Side-chain replacements in a minibinder against a DUF4376 protein

The target is a DUF4376 domain-containing protein from Methylomonas.

Target sequence: MGFYIDGSGLYYEGDRIDPSDIEVEQRPSSAFIYVDGSWVADLSALKSKKLASLKALLQSAIVVGIESEALGSPHAYPTALTDQANLNGLVTETLLPGAAAEFKFWCADSAGNWLRRAHTAEQIRQVGIDVATHIKAQQSHYEALLISVENAEDVDSVAAVVW

Starting binder: MSLIDFFKDYLANTPPNSLAYIFAQVLLIRAEDSGGSFSLDDVEKFLEDLKKKKYVPLFDIEDLIKAVEKYKQ

Folding the sequences together gives this model.
Amino acid sequence: MGFYIDGSGLYYEGDRIDPSDIEVEQRPSSAFIYVDGSWVADLSALKSKKLASLKALLQSAIVVGIESEALGSPHAYPTALTDQANLNGLVTETLLPGAAAEFKFWCADSAGNWLRRAHTAEQIRQVGIDVATHIKAQQSHYEALLISVENAEDVDSVAAVVW
Amino acid sequence: MSLIDFFKDYLANTPPNSLAYIFAQVLLIRAEDSGGSFSLDDVEKFLEDLKKKKYVPLFDIEDLIKAVEKYKQ
Repeated sequence: MGFYIDGSGLYYEGDRIDPSDIEVEQRPSSAFIYVDGSWVADLSALKSKKLASLKALLQSAIVVGIESEALGSPHAYPTALTDQANLNGLVTETLLPGAAAEFKFWCADSAGNWLRRAHTAEQIRQVGIDVATHIKAQQSHYEALLISVENAEDVDSVAAVVW
Repeated sequence: MSLIDFFKDYLANTPPNSLAYIFAQVLLIRAEDSGGSFSLDDVEKFLEDLKKKKYVPLFDIEDLIKAVEKYKQ
């Protein structure tokens, strides 16, 4: 197992393909380029990698669920994409003529008991507000971190941007 | 198998955008960013915190929990 740069500047690992390929130390990550005999951080590539990581952290932060008191006491509500879609469908239904008297949605009480519980139109709309508030807060945090990555001028400044 | 290799393999075999996938991505990110300081103990703490939050139905992440238990052994 060796580490090489070919004649076109492409990095590969394994057996030497061409006798003229340059043997190098292992690439630290895909965000590094080989310049004048050493691995140098590509700031643009590091920023792109950081942005992808922050996007994954945003997704995680959104889907961990929320607490809402829409039912008169604290209940935990799921916020996975399918839960959001189902909730949005119910909230939309409350805004249309002939809406049902109750809207059942999964939530857990303080003891951790998950049930599909009945909500009034106003209660399900309050859950919708609480989920939207949570998502907006996470998006705002992400937006601030994107700005910090954009403004970073060196490797250490990019690395310092964390969720 | 390293912790990083374990999560890369797990992600390759897990439906994208499932909760298990999303949380495994976070664990991989933390492991890669740590320079080697993110351990199996940290993974277990993360999963325990998810279990305690009551906001995440455990059946949605049970596959990930079982996979980590097998890796531990």

Every structure and binding outcome here is computed rather than measured.

The first candidate carries F23L, K54I and Y55W, and it badly underperforms the starting binder in silico. Originally, the binder's Phe23 rests on target Val63 and Val64, its Lys54 hydrogen-bonds to the backbone of target Ser110, and its Tyr55 covers target Val64 through Glu67 and Ala76. The candidate has no reliable modelled placement, so which contact matters is unclear.

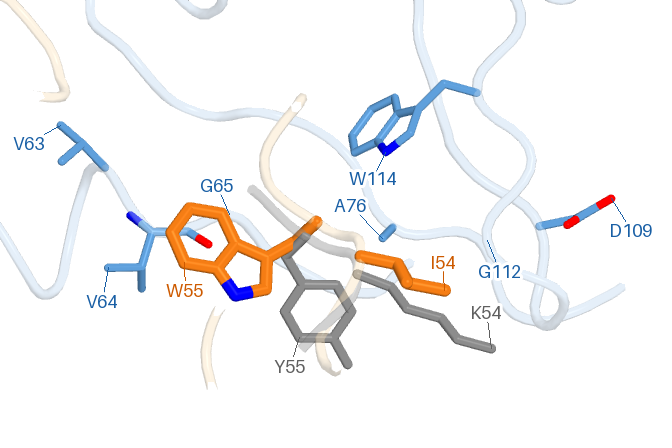
Y55W and K54I near target Val64, Ala76 and Trp114, with old side chains gray, new ones orange and target residues blue. Here and below, any dashes link polar atoms that lie close in one sampled model; a bond that most other predictions lack is treated as absent in the text.

Combining I22T, E32G and P57D is predicted to be very damaging. In the working design, still the starting binder, Ile22 lies against target Gln59, Ser60 and Val63, Pro57 meets target Trp114, and Glu32 grazes target Lys49. No dependable complex emerges, perhaps because two nonpolar contacts turn polar while glycine loosens helix 2.

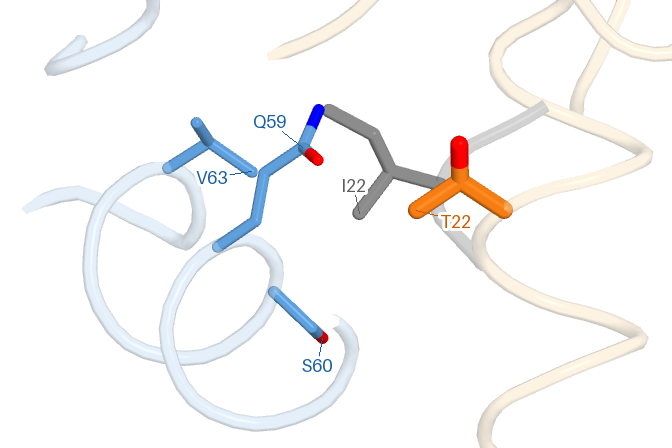
I22T beside target Gln59, Ser60 and Val63.

With N17L, V26W and K54F, predicted binding diminishes sharply. Beforehand, the binder's Asn17 skims target Gln59 and its Val26 sits on target Leu57. Tryptophan may be too bulky there, and phenylalanine cannot make Lys54's side-chain hydrogen bond, but the new placement is too uncertain to check either idea.

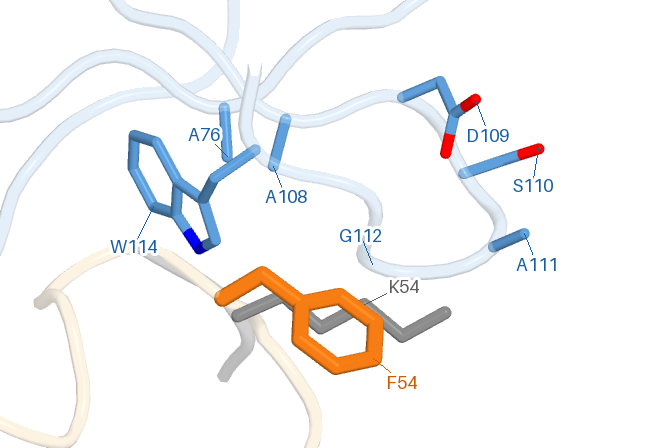
K54F near target Ser110, Gly112 and Trp114.

L19D, Q25R and V26A, all in helix 2, are predicted to be tolerated, with no clear gain, so the working design stays. The binder's Asp19 and Ala26 make lighter contact than their predecessors with target Val63 and Leu57, respectively. Its Arg25 settles onto target Ala56, however, and its Asp33 gains a salt bridge to target Lys50. These shifts may cancel.

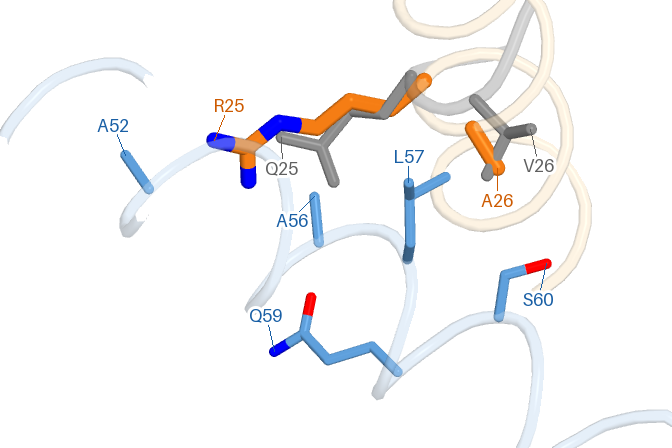
V26A and Q25R facing target Ala56, Leu57 and Gln59.

A candidate with I29V, E32I and K54L underperforms by a wide margin in silico. It alters the binder's Ile29, which leans on target Ser53, and removes the charges of its Glu32 and Lys54. No trustworthy bound arrangement results, and the loss cannot be assigned to one replacement.

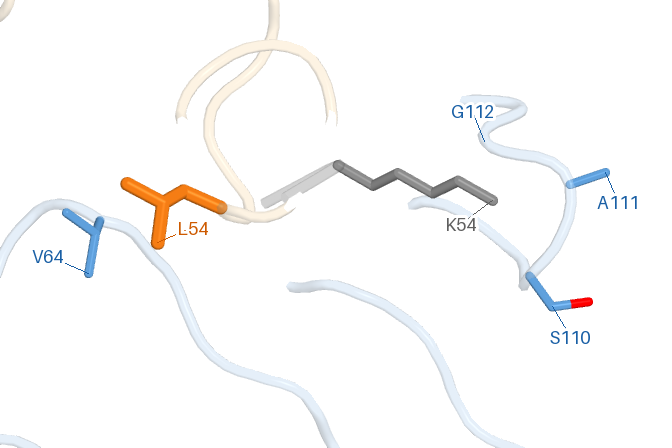
K54L laid onto the earlier design's pose, near target Ser110, Ala111 and Gly112.

F23Y, I29R and Y55H are predicted to diminish binding severely. The binder's Phe23, which lies on target Val63 and Val64, acquires a hydroxyl, a long charged side chain arrives opposite target Ser53, and the loop's Tyr55 becomes a smaller, more polar ring. The added polarity may be costly, though the new contacts cannot be modelled with confidence.

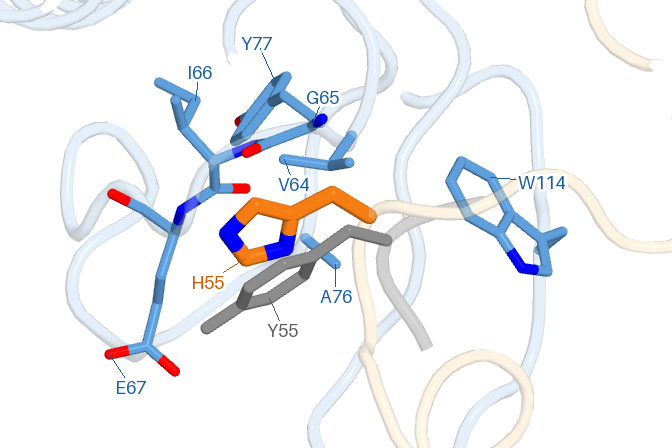
Y55H overlaid on the earlier design's pose, beside target Gly65, Ile66 and Ala76.

Pairing V26A with I29V is predicted to boost binding greatly, and this becomes the working design. The binder's Ala26 only brushes target Leu57, but its Val29 reaches target Ala56 and Leu57 as well as Ser53. Binder Arg30 also meets Leu57, and binder Asp33 hydrogen-bonds to Ser53. Smaller side chains plausibly let helix 2 sit closer. The binder's Lys54 loses its bond to target Ser110, so that bond appears dispensable here.

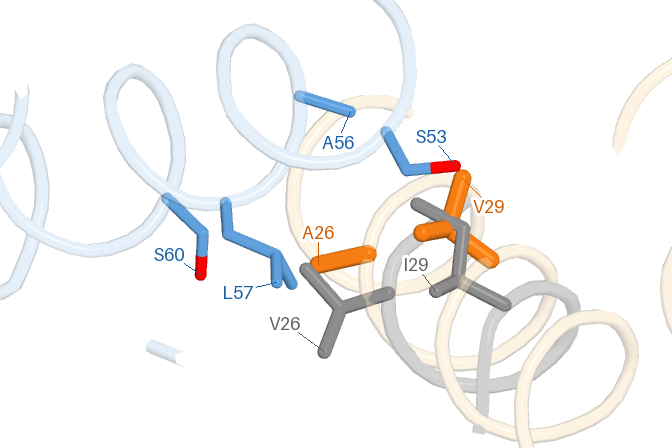
I29V and V26A opposite target Ser53, Ala56, Leu57 and Ser60.

In helix 3, F46Y and L50Y are predicted to be damaging. The binder's Phe46 and Leu50 lightly touch target Ser60 and Val64, respectively. Afterwards, Tyr46 holds no consistent contact and Tyr50 only grazes Ser60, so the larger, more polar side chains seem to add nothing useful.

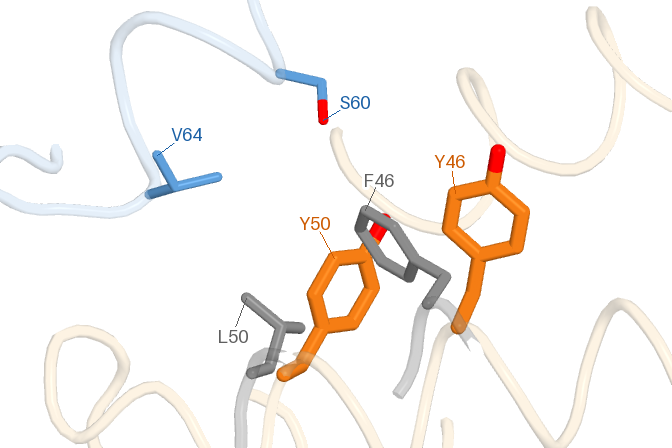
L50Y and F46Y near target Ser60 and Val64.

The candidate bearing F23H and V56I underperforms in silico. Binder His23 lies against target Ser60 and hydrogen-bonds to it, giving up phenylalanine's contacts with target Val63 and Val64. Binder Ile56 meets Val64 just as valine does. In this setting, the new bond may not repay the lost nonpolar contact.

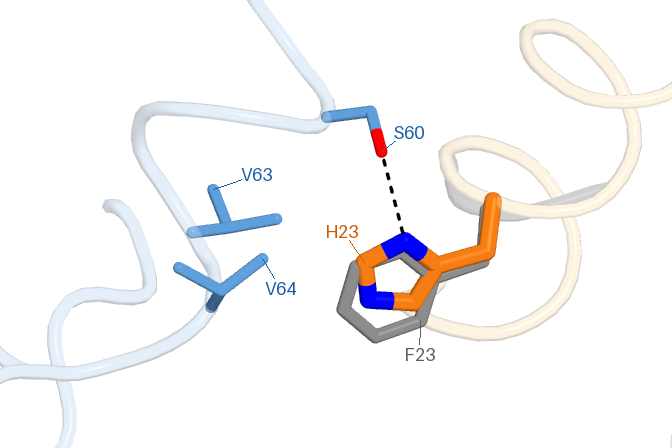
F23H beside target Ser60, Val63 and Val64.

L19P with D33E leaves predicted binding about level, and neither is kept. Binder Pro19 retains leucine's contact with target Ala80 but loses Val63. The longer Glu33 preserves the hydrogen bond to target Ser53 and adds a salt bridge to target Lys50. Meanwhile, binder Asp60 approaches target Asp83, a repulsion that could offset any benefit.

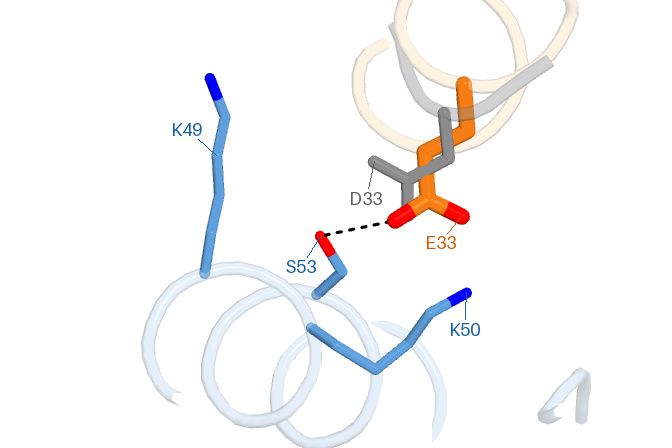
D33E with target Lys49, Lys50 and Ser53.

Together, L19F and R30Y are predicted to be highly damaging. The partners are unchanged: target Val63 and Ala80 for binder position 19, and target Leu57 for position 30. Binder Asp33 trades its hydrogen bond to target Ser53 for a salt bridge to Lys50, and binder Tyr55 picks up target Val64. These contacts do not explain so large a drop.

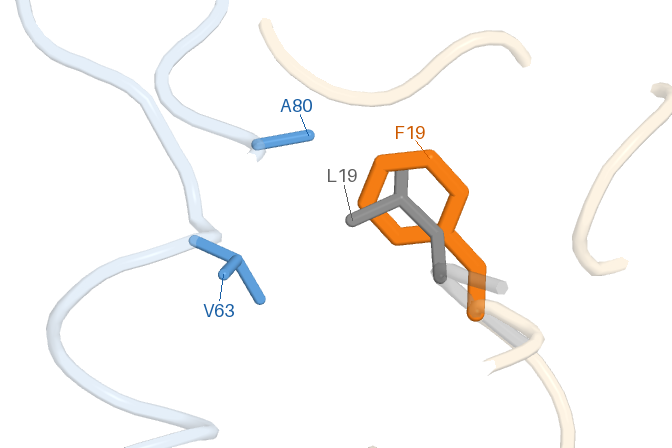
L19F next to target Val63 and Ala80.

Predicted binding diminishes with F23H, F46Y and Y55L. Unlike phenylalanine, binder His23 merely skims the target, at Ser60 and Val63, while position 46 still grazes Ser60. Binder Leu55 keeps target Gly65, Ile66 and Ala76 but drops Glu67, and binder Val56 comes off target Val64. Thinner coverage of the two target valines is a plausible cause.

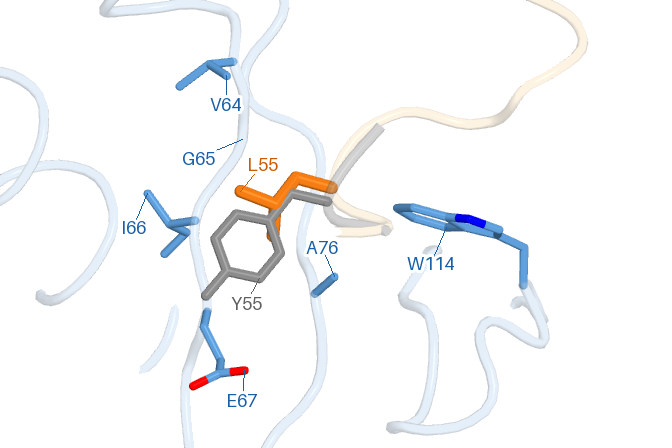
Y55L alongside target Gly65, Ile66, Glu67 and Ala76.

N17D, D42S and V56I give a candidate that underperforms in silico. Binder positions 17, in a loop, and 42, in helix 3, have no lasting target contact before or after, and position 56 stays on target Val64. The contacts offer no explanation.

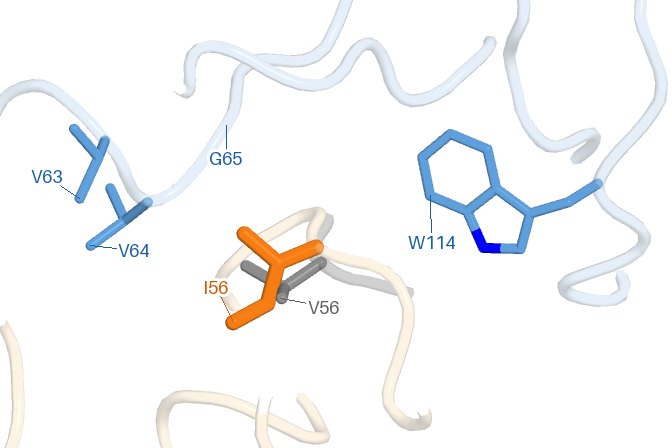
V56I near target Val63, Val64 and Trp114.

L19S, A26F and Y55I are expected to diminish binding steeply. Serine removes the binder leucine that covers target Val63 and Ala80, and isoleucine replaces the ring lying along target Gly65 to Glu67. Phenylalanine at binder position 26 may crowd target Ala56, Leu57 and Ser60, echoing the earlier tryptophan, but there is no credible modelled complex to confirm it.

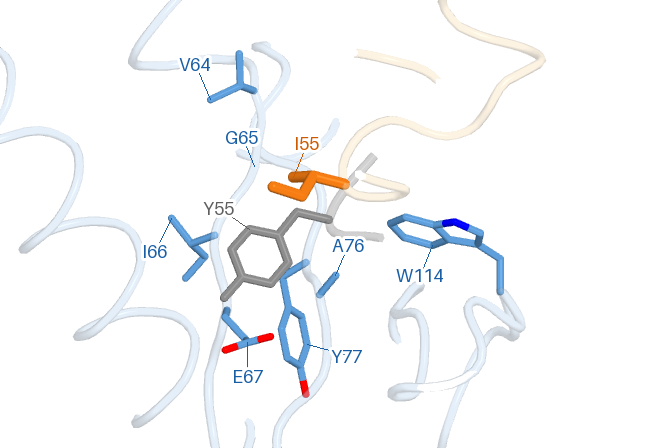
Y55I among target Gly65, Ile66, Glu67 and Ala76.

The combination of Q25L, K54V and V56L is predicted to be damaging. The binder shifts: its Leu25 presses on target Ala56, its Val54 grazes target Val64 and Trp114, and its Leu56 loses Val64. Binder Lys53 and Tyr55 find new partners, but helix 2 gives up contacts from Ile22, Arg30 and Asp33 to target Val63, Leu57 and Ser53, respectively, which probably outweighs the gains.

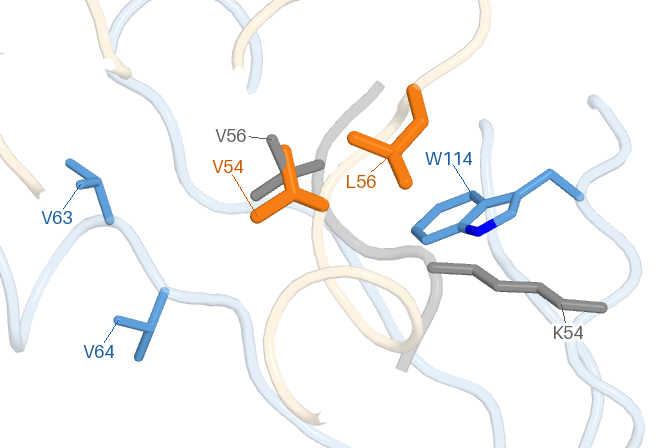
K54V and V56L near target Val63, Val64 and Trp114, with the old binder laid onto the new pose.

With F23N, L50M and P57N, the binder underperforms heavily in silico. Small polar asparagines replace its Phe23, on target Val63 and Val64, and its Pro57, on target Trp114, while methionine replaces a leucine at the edge of Val64. Losing nonpolar contact at two sites may be why no convincing placement is found.

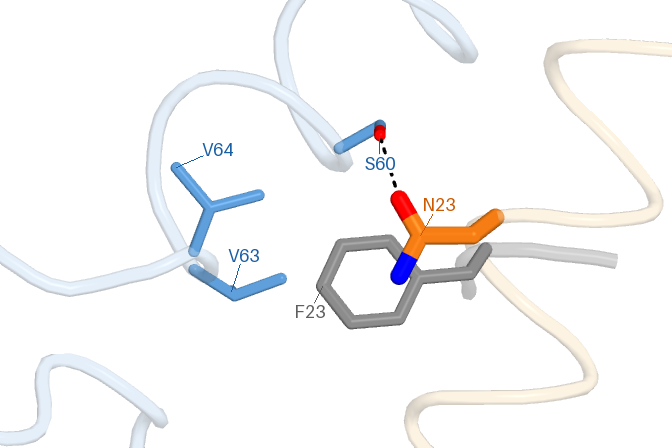
F23N facing target Ser60, Val63 and Val64.

K51R, Y55L and V56I are predicted to be advantageous, and all three enter the working design. Binder position 51 has no persistent target contact either way. In the loop, Leu55 keeps target Gly65, Ile66 and Ala76 while releasing Glu67, and Ile56 remains on target Val64. The contacts do not reveal the source of the gain, and both loop replacements also occur in candidates that underperform.

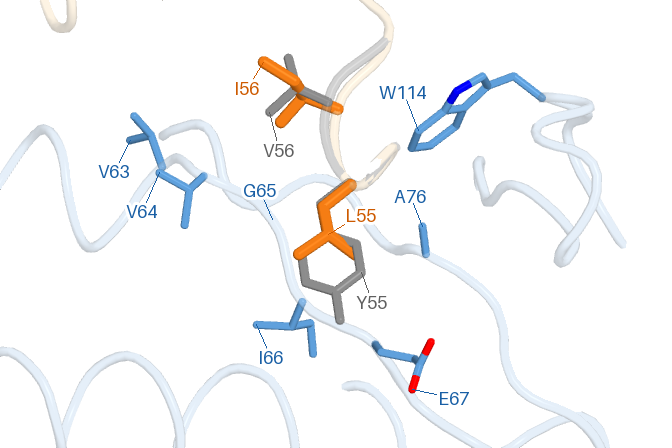
Y55L and V56I beside target Val64, Gly65, Ile66 and Ala76.

Adding L19V, F23H and D33E yields a candidate that outperforms the working design in silico and replaces it. Binder position 19 moves from target Val63 to Ala80. Binder His23 leaves target Val64 but keeps Val63 and hydrogen-bonds to Ser60, while position 33 switches its salt bridge from target Lys49 to Lys50, still bonding to Ser53. The binder's Ala26 and Leu50 now rest on target Leu57 and Val64, respectively. Histidine may suit this setting because both target valines stay well covered, though its contribution is not isolated.

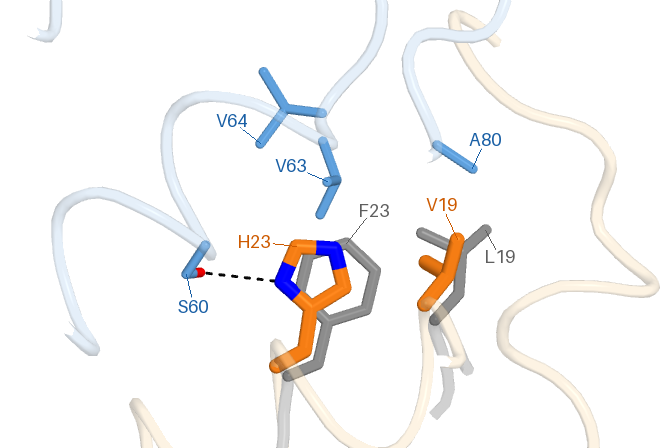
F23H and L19V with target Ser60, Val63, Val64 and Ala80.

That candidate is the best overall and far outperforms the start in silico, with a confidently predicted interface. It carries L19V, F23H, V26A, I29V, D33E, K51R, Y55L and V56I.

Final binder: MSLIDFFKDYLANTPPNSVAYIHAQALLVRAEESGGSFSLDDVEKFLEDLRKKKLIPLFDIEDLIKAVEKYKQ

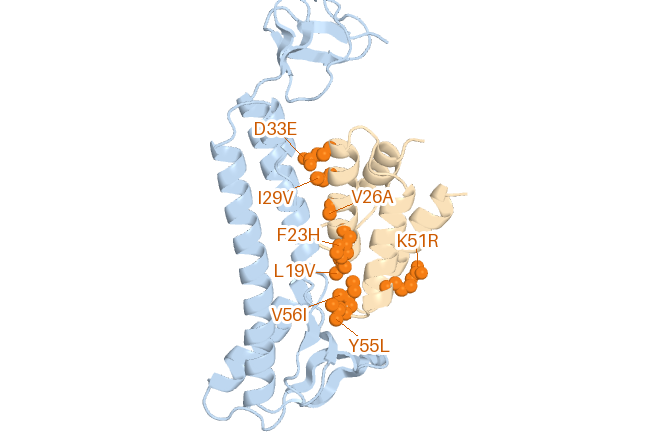
The whole final complex, with the target pale blue, the binder pale orange and side chains that differ from the start as orange spheres.

The predictions favor a binder whose helix 2 fits closely along the target from Lys50 to Val63. The clearest preference is for small nonpolar side chains, Ala26 and Val29 together, opposite target Leu57 and Ser53. Around them, the best design has an aliphatic Ile22 on target Val63, a compact Val19 on target Ala80 and the long Arg30 against Leu57. Its polar links run from His23 to target Ser60 and from the acidic Glu33 to target Lys50 and Ser53. A second, nonpolar patch uses binder Leu50 and Ile56 on target Val64, Leu55 on target Gly65 and Ile66, and Pro57 on target Trp114.

The predictions disfavor combinations that put aromatic rings at binder position 26 or at both 19 and 30, tyrosines in helix 3, or polar residues in place of Pro57, as well as those that thin the cover over target Val63 and Val64. Since every replacement arrives with others, these preferences may depend on the surrounding sequence.